The target is a winged helix-turn-helix transcriptional regulator from Paenarthrobacter.

Target sequence: MRILSTIDVMARFGKALADPTRAAVLQELKDGPAFPADLAQTIGVSRQILSNHLACLRDCGLVAAEPVGRRIRYELADARLGHALNDLLDTILSVDPAGDCVDPGSAPSTEERSTASHDPLEVRHERS

Starting binder sequence: MSRYDYERVLRLAERARASGDDESDKYRAMSLAEILGDETGDPNFDEAFLIMRDEGAEAVIRRLRRILQ

Folding the sequences together gives this model.
Amino acid sequence: MRILSTIDVMARFGKALADPTRAAVLQELKDGPAFPADLAQTIGVSRQILSNHLACLRDCGLVAAEPVGRRIRYELADARLGHALNDLLDTILSVDPAGDCVDPGSAPSTEERSTASHDPLEVRHERS
Amino acid sequence: MSRYDYERVLRLAERARASGDDESDKYRAMSLAEILGDETGDPNFDEAFLIMRDEGAEAVIRRLRRILQ
């Protein structure tokens, strides 16, 4: 059995959130347990893609799975992950929805961002 | 019912057998079977789910290969 460091835990969490399907799964599970069939309906991705992502999230330790009859009940491995997801979303939506994480030497997001966050917003109504 | 869907579940069951019925591979196959059973109403997927849960990957493989014959 391997004991994960705090950095390893954070890296696993970040890796999970970097994929839109896994993020959608975690988003659904923060509000309570769900079954794969229900998740497939809500998220609308291919069935094999969802099945693979659920297994990945279970392997990473972010979700737990329990067979219940002919279905599998998935849930966040710890309810505190739901709180963390809510706090994260509250923070990101409050800061800069247009911002992007820029790696050194990476892709098309390397251009300088506008300084709009430094400009005072002009308070005027579009047609009043 | 789609032969493609049966082959997908079969492939995941073969993966589970190759790993010695590792729980990760079993849950991958079972999750797909649940989704397909719910979407199609085909009882073969419900049975594949239950066989994987109760008997294991080899039994699922035998059942699905018979269906695909």

Every structure and every change in binding described here is a computed prediction, unconfirmed by measurement.

Is E34→Q tolerated without loss of affinity? E34, on the binder's second helix, lies against target P36, A37 and R71 and hydrogen-bonds to the backbone of A37 and I72. No, predicted affinity falls sharply, and the starting design remains the parent. The variant finds no reliable binding position. An amide may be a poorer partner than a carboxylate for those backbone groups.

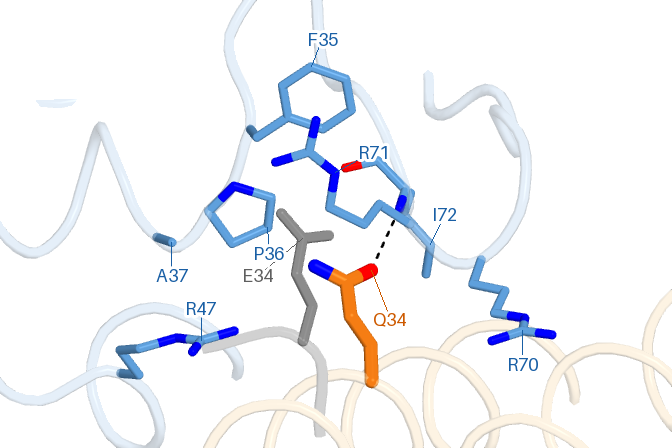
E34→Q near target P36, A37, R71 and I72, with the old side chain gray, the new one orange and target residues blue. Dashes in these pictures mark polar contacts in a single prediction; the text counts only contacts that most of the models share.

Could you say whether E23→V + S31→H + D46→E is favourable? On the second helix, E23 forms a salt bridge with target R58, while S31 touches target P36 and S51 and hydrogen-bonds to Y74. D46, on the third, pairs with target R70. The prediction is unfavourable, so the parent stays. H31 keeps serine's contacts and adds target I72, but V23 loses touch and E46 merely rests against R70. Those lost salt bridges may outweigh a new one between binder D38 and target R47, though no single edit can be blamed.

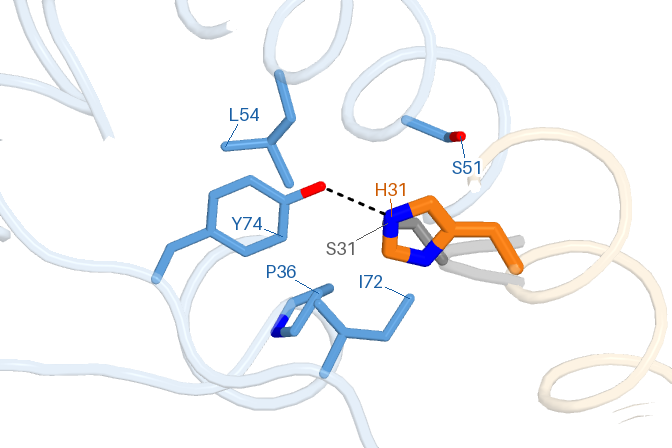
S31→H among target P36, S51, I72 and Y74.

Which way does M30→H move binding? M30, on the second helix, nestles against target P67 and I72. It is predicted to be strongly unfavourable and is dropped. No dependable complex emerges, perhaps because a rigid, polar ring suits this greasy patch less well than flexible methionine.

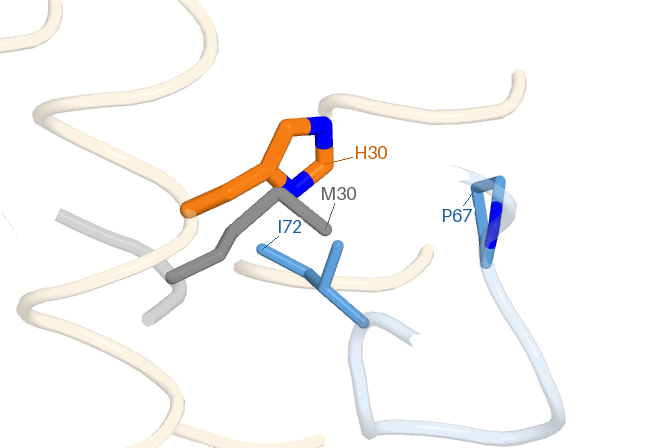
M30→H beside target P67 and I72.

Does E34→V gain or lose affinity? Again the edit removes the glutamate that meets target P36, A37, R71 and I72. It gains predicted affinity and becomes the parent. V34 only grazes target R47 and R70, while binder D38 acquires a salt bridge to R47. Valine may spare the cost of burying a polar group, but the contacts do not really explain why it fares so much better than glutamine.

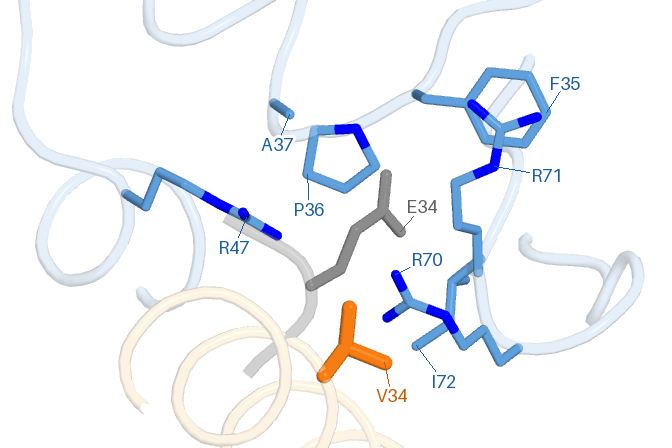
E34→V near target P36, A37, R47 and R70.

Can the new parent take R53→L without losing affinity? R53, on the third helix, leans on target P67 and hydrogen-bonds to the backbone of G69. Yes, computed affinity is about unchanged, though the edit is not adopted. L53 still touches P67, while binder M30 loses that contact. The bond to G69 seems to contribute little.

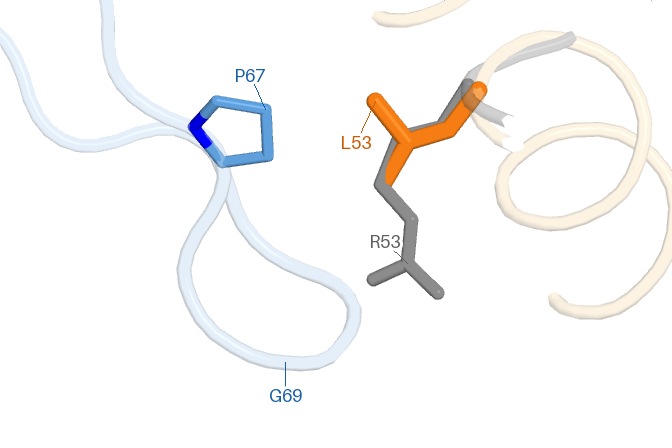
R53→L beside target P67 and G69.

Would you call E23→Q + I35→A + R53→Y a favourable change? E23 pairs with target R58, I35 on the second helix sits against target R47 and Q48, and R53 meets target P67 and G69. No, it is predicted to be highly unfavourable, and the parent stands. The model cannot place this binder with confidence. Lost charges, reduced packing and an added ring could each contribute.

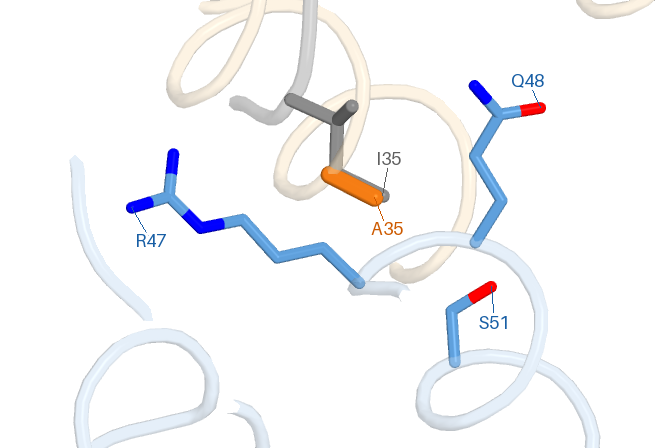
I35→A near target R47, Q48 and S51.

Is A29→L favourable or unfavourable? A29 lies on the second helix and has no lasting contact with the target. The prediction is favourable, and this design becomes the parent. L29 stays clear of the target too, and the salt bridge from binder E23 to target R58 disappears, so the contacts offer no explanation. Leucine might improve packing within the binder.

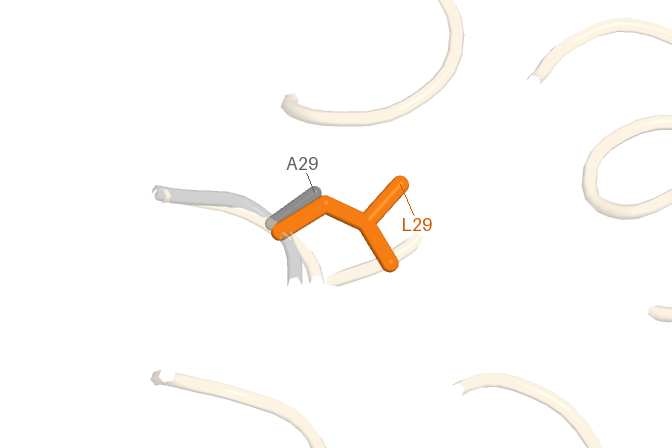
A29→L, with no target residue close enough to be drawn.

Does affinity rise or fall with R28→W + S31→Y + F49→W? In this parent, R28 on the second helix pairs with target D59, and S31 brushes target S51, I72 and Y74. F49, on the third helix, rests on target R70, R71 and I72. Predicted affinity falls steeply, and the edits are discarded. No convincing arrangement is found. Larger rings may crowd the interface, and R28's charge is gone, but these effects cannot be separated.

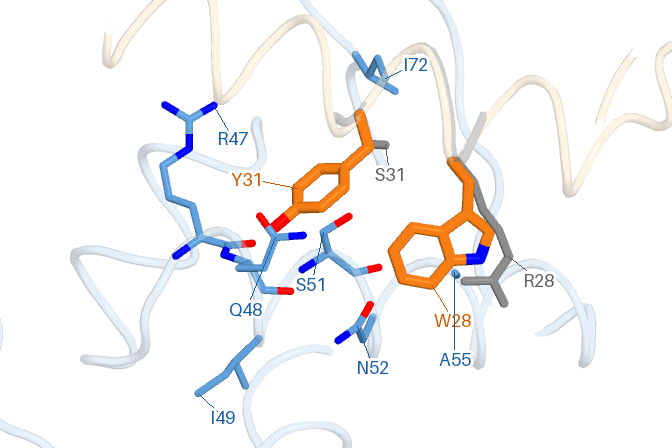
R28→W and S31→Y laid onto the parent's pose, near target S51, N52, A55 and I72.

Is V34→E tolerated, with L29 in place? V34 makes only glancing contact with target R47 and R70. Yes, predicted affinity is about level, and the parent keeps its valine. The binder shifts, and E34 recovers its original contacts. Binder D5 and E23 gain salt bridges to target R47 and R58, while binder R28 and D38 lose theirs to target D59 and R47. The exchanges may roughly cancel.

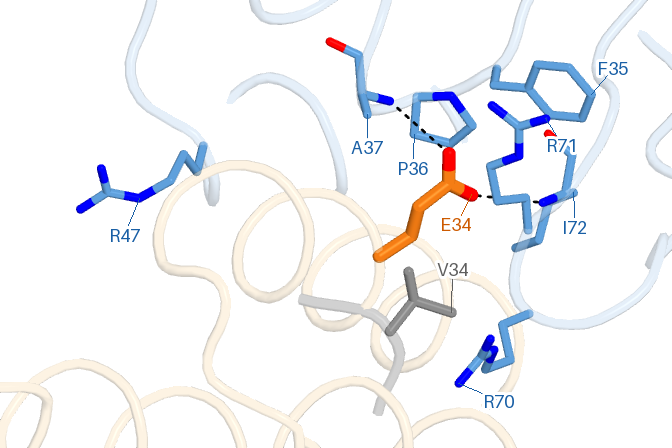
V34→E near target P36, A37, R71 and I72.

Could you tell me whether R28→F helps binding? The arginine being replaced forms the salt bridge with target D59. No, it is predicted to hurt badly and is set aside. The variant has no trustworthy placement. Phenylalanine cannot pair with an aspartate, and its ring may fit poorly here.

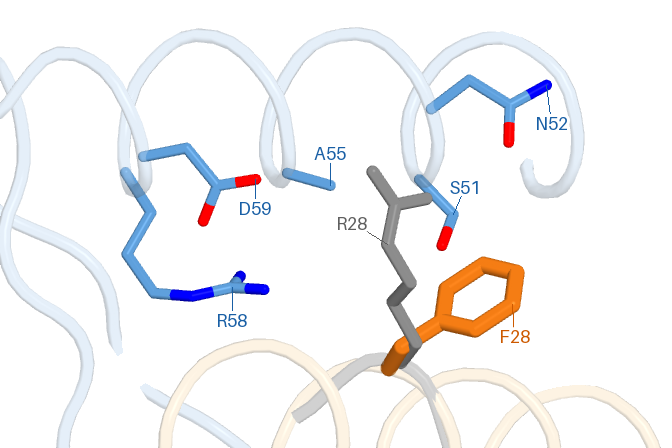
R28→F laid onto the parent's pose, near target N52, A55 and D59.

Is S31→A good or bad for binding? S31 only lightly touches target S51, I72 and Y74. The prediction is very unfavourable, and the parent is unchanged. No reliable complex forms in the model. The hydroxyl may matter in this parent, although such faint contacts do not account for so large an effect.

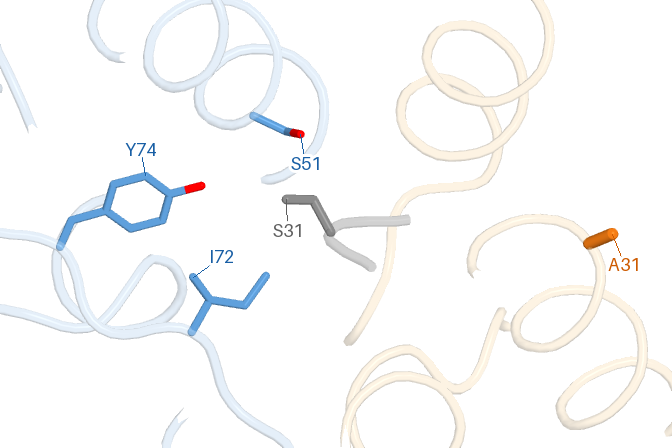
S31→A laid onto the parent's pose, near target S51, I72 and Y74.

Does R28→Y gain or lose against the parent? Once more the edit replaces the partner of target D59. It loses a great deal of predicted affinity, so arginine stays. Y28 hydrogen-bonds to target N52 and lies against A55, but the salt bridge is gone. Taken with phenylalanine, this suggests that a flexible, positive side chain suits the site better than a ring.

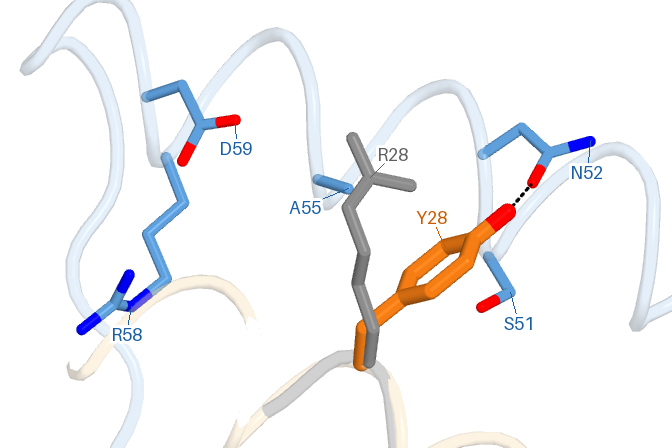
R28→Y near target N52, A55 and D59.

Can D38→E be made without costing affinity? D38, on the second helix, forms a salt bridge with target R47. No, predicted affinity drops, and aspartate is retained. E38 keeps the bridge, binder S31 gains a hydrogen bond to target Y74, and binder V34 reaches target I72. The contacts thus leave the loss unexplained, though a longer side chain may cost more to hold still.

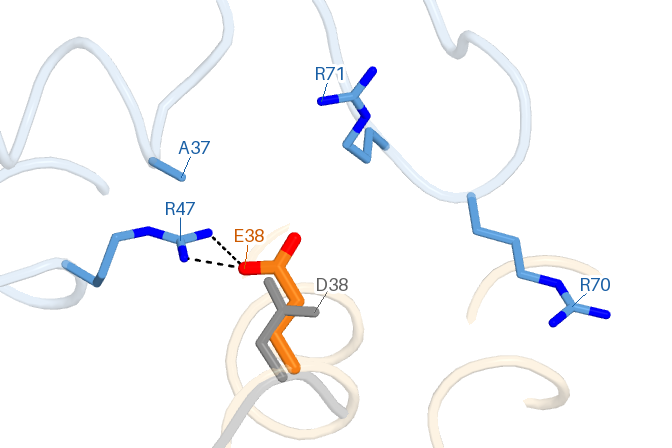
D38→E near target R47 and R70.

Would you expect S31→I to be favourable? This is the same serine that skims target S51, I72 and Y74. It is computed to be strongly unfavourable and is not kept. The binder finds no secure position. Isoleucine may be too bulky, but since alanine also fares badly in this parent, the missing hydroxyl could matter as well.

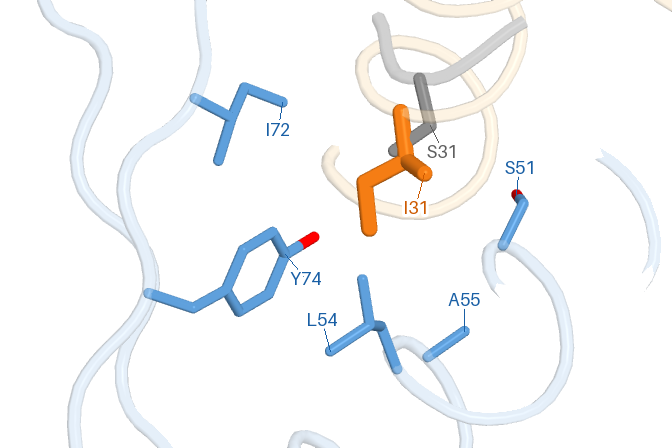
S31→I among target S51, L54, I72 and Y74.

Which way does Y27→G + F49→Y + L50→Y go? Y27, on the second helix, spreads over target R58, A65, P67 and I72. On the third, F49 covers target R70, R71 and I72, and L50 grazes target G69. The prediction is severely unfavourable, leaving the parent in place. No credible complex is obtained. Glycine removes a broad packing surface and tends to weaken helices, but the new tyrosines may share the blame.

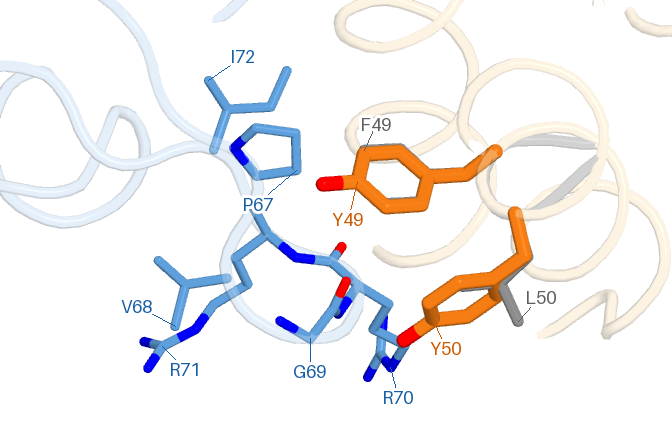
F49→Y and L50→Y laid onto the parent's pose, near target P67, G69, R70 and I72.

Is affinity gained or lost with S24→T? S24, early in the second helix, hydrogen-bonds to target D59. Predicted affinity is lost, so serine stays. T24 keeps the bond and adds packing against D59, and binder E23 regains target R58. These contacts do not explain the decline; threonine's branched side chain may sit less comfortably in the helix.

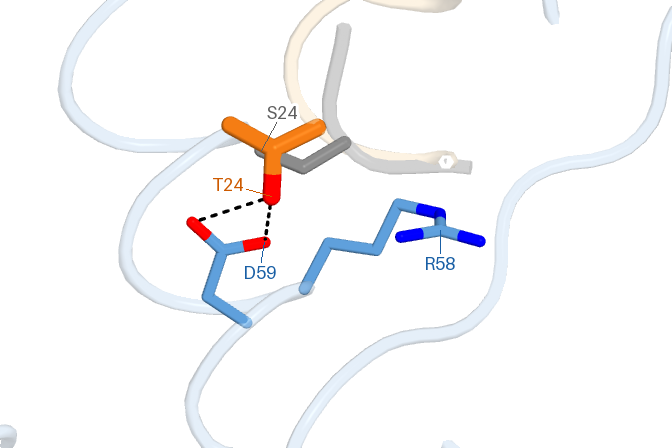
S24→T beside target R58 and D59.

Is R3→E + S31→A + V34→E tolerated? R3, on the first helix, has no steady partner on the target. S31 brushes target S51, I72 and Y74, and V34 brushes target R47 and R70. Yes, predicted affinity even improves, giving a new parent. E3 stays out of contact and A31 touches as lightly as serine did. E34 now pairs with target R47, lies against R71 and hydrogen-bonds to the I72 backbone. Binder R8 and E23 also reconnect with target Q48 and R58.

Separately, S31→A is predicted to be very harmful and V34→E neutral, so the gain appears to depend on context. E3 might help by making the binder more negative toward an arginine-rich surface, but no design tests it alone.

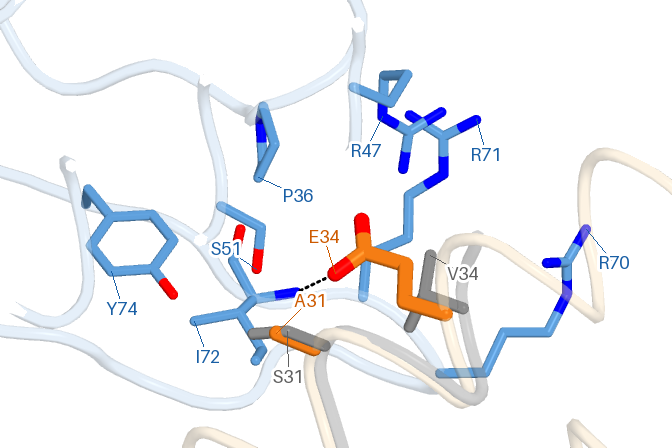
V34→E and S31→A near target R47, S51, R71, I72 and Y74.

Could you say whether R53→K is favourable? R53 still touches target P67 and hydrogen-bonds to the G69 backbone. It is predicted to be neutral, and the parent keeps arginine. K53 holds on to P67 without the bond, and binder R8 lets go of target Q48. As with leucine, a side chain that can lean on the proline seems sufficient.

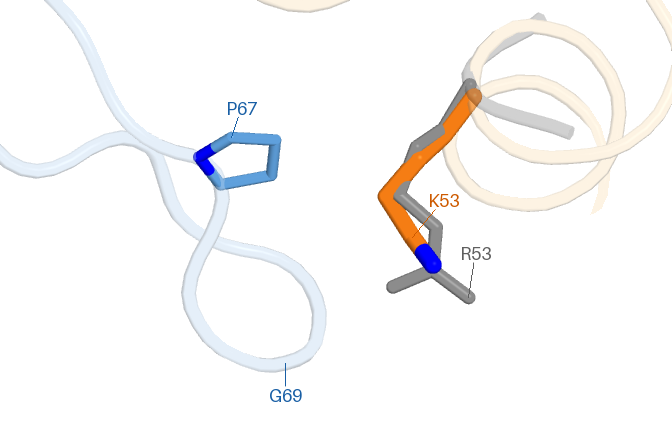
R53→K beside target P67 and G69.

Is F49→N favourable or unfavourable? In this parent, F49 lies across target P67, R70, R71 and I72. The prediction is unfavourable, so phenylalanine remains. N49 touches only R70, where it hydrogen-bonds to the backbone. That bond probably cannot replace the surface buried by the ring.

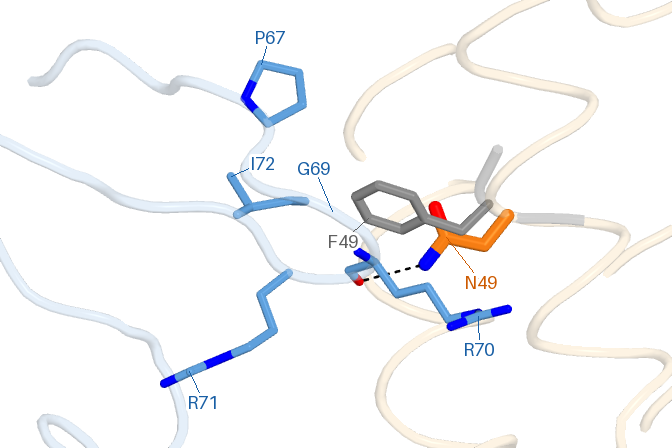
F49→N near target P67, R70, R71 and I72.

The best design overall therefore carries R3→E + A29→L + S31→A, with position 34 back at its original glutamate. It is predicted to bind far better than the start, with a confidently modelled interface.

Final binder sequence: MSEYDYERVLRLAERARASGDDESDKYRLMALAEILGDETGDPNFDEAFLIMRDEGAEAVIRRLRRILQ

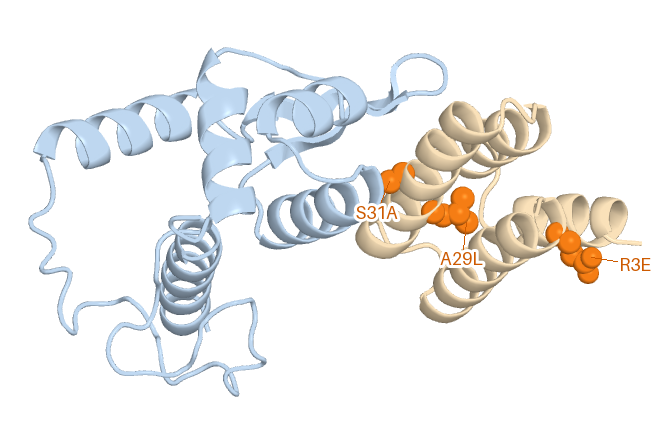
The final complex, with the target pale blue, the binder pale orange and side chains that differ from the start as orange spheres.

What, then, does this target want? The predictions favour a binder whose second and third helices cover target P67 and I72 with aromatic and nonpolar side chains: Y27, M30 and F49. Polar replacements at 30 and 49 fare poorly, while Y27 is changed only alongside other edits.

Around that patch, the predictions favour complementary charges. Binder R28 pairs with target D59, which also bonds to binder S24. Binder E23 faces target R58, E34 and D38 face target R47, and D38 and D46 face target R70. Position 34 accepts glutamate or valine, and 31 does best with something small, serine or alanine depending on the other edits. Position 53 accepts arginine, lysine or leucine, and leucine is favoured at 29 despite lying away from the target.

The predictions argue against rings at 28, isoleucine at 31, glutamine at 34, and even the modest enlargements S24→T and D38→E, where added contacts come with weaker computed binding.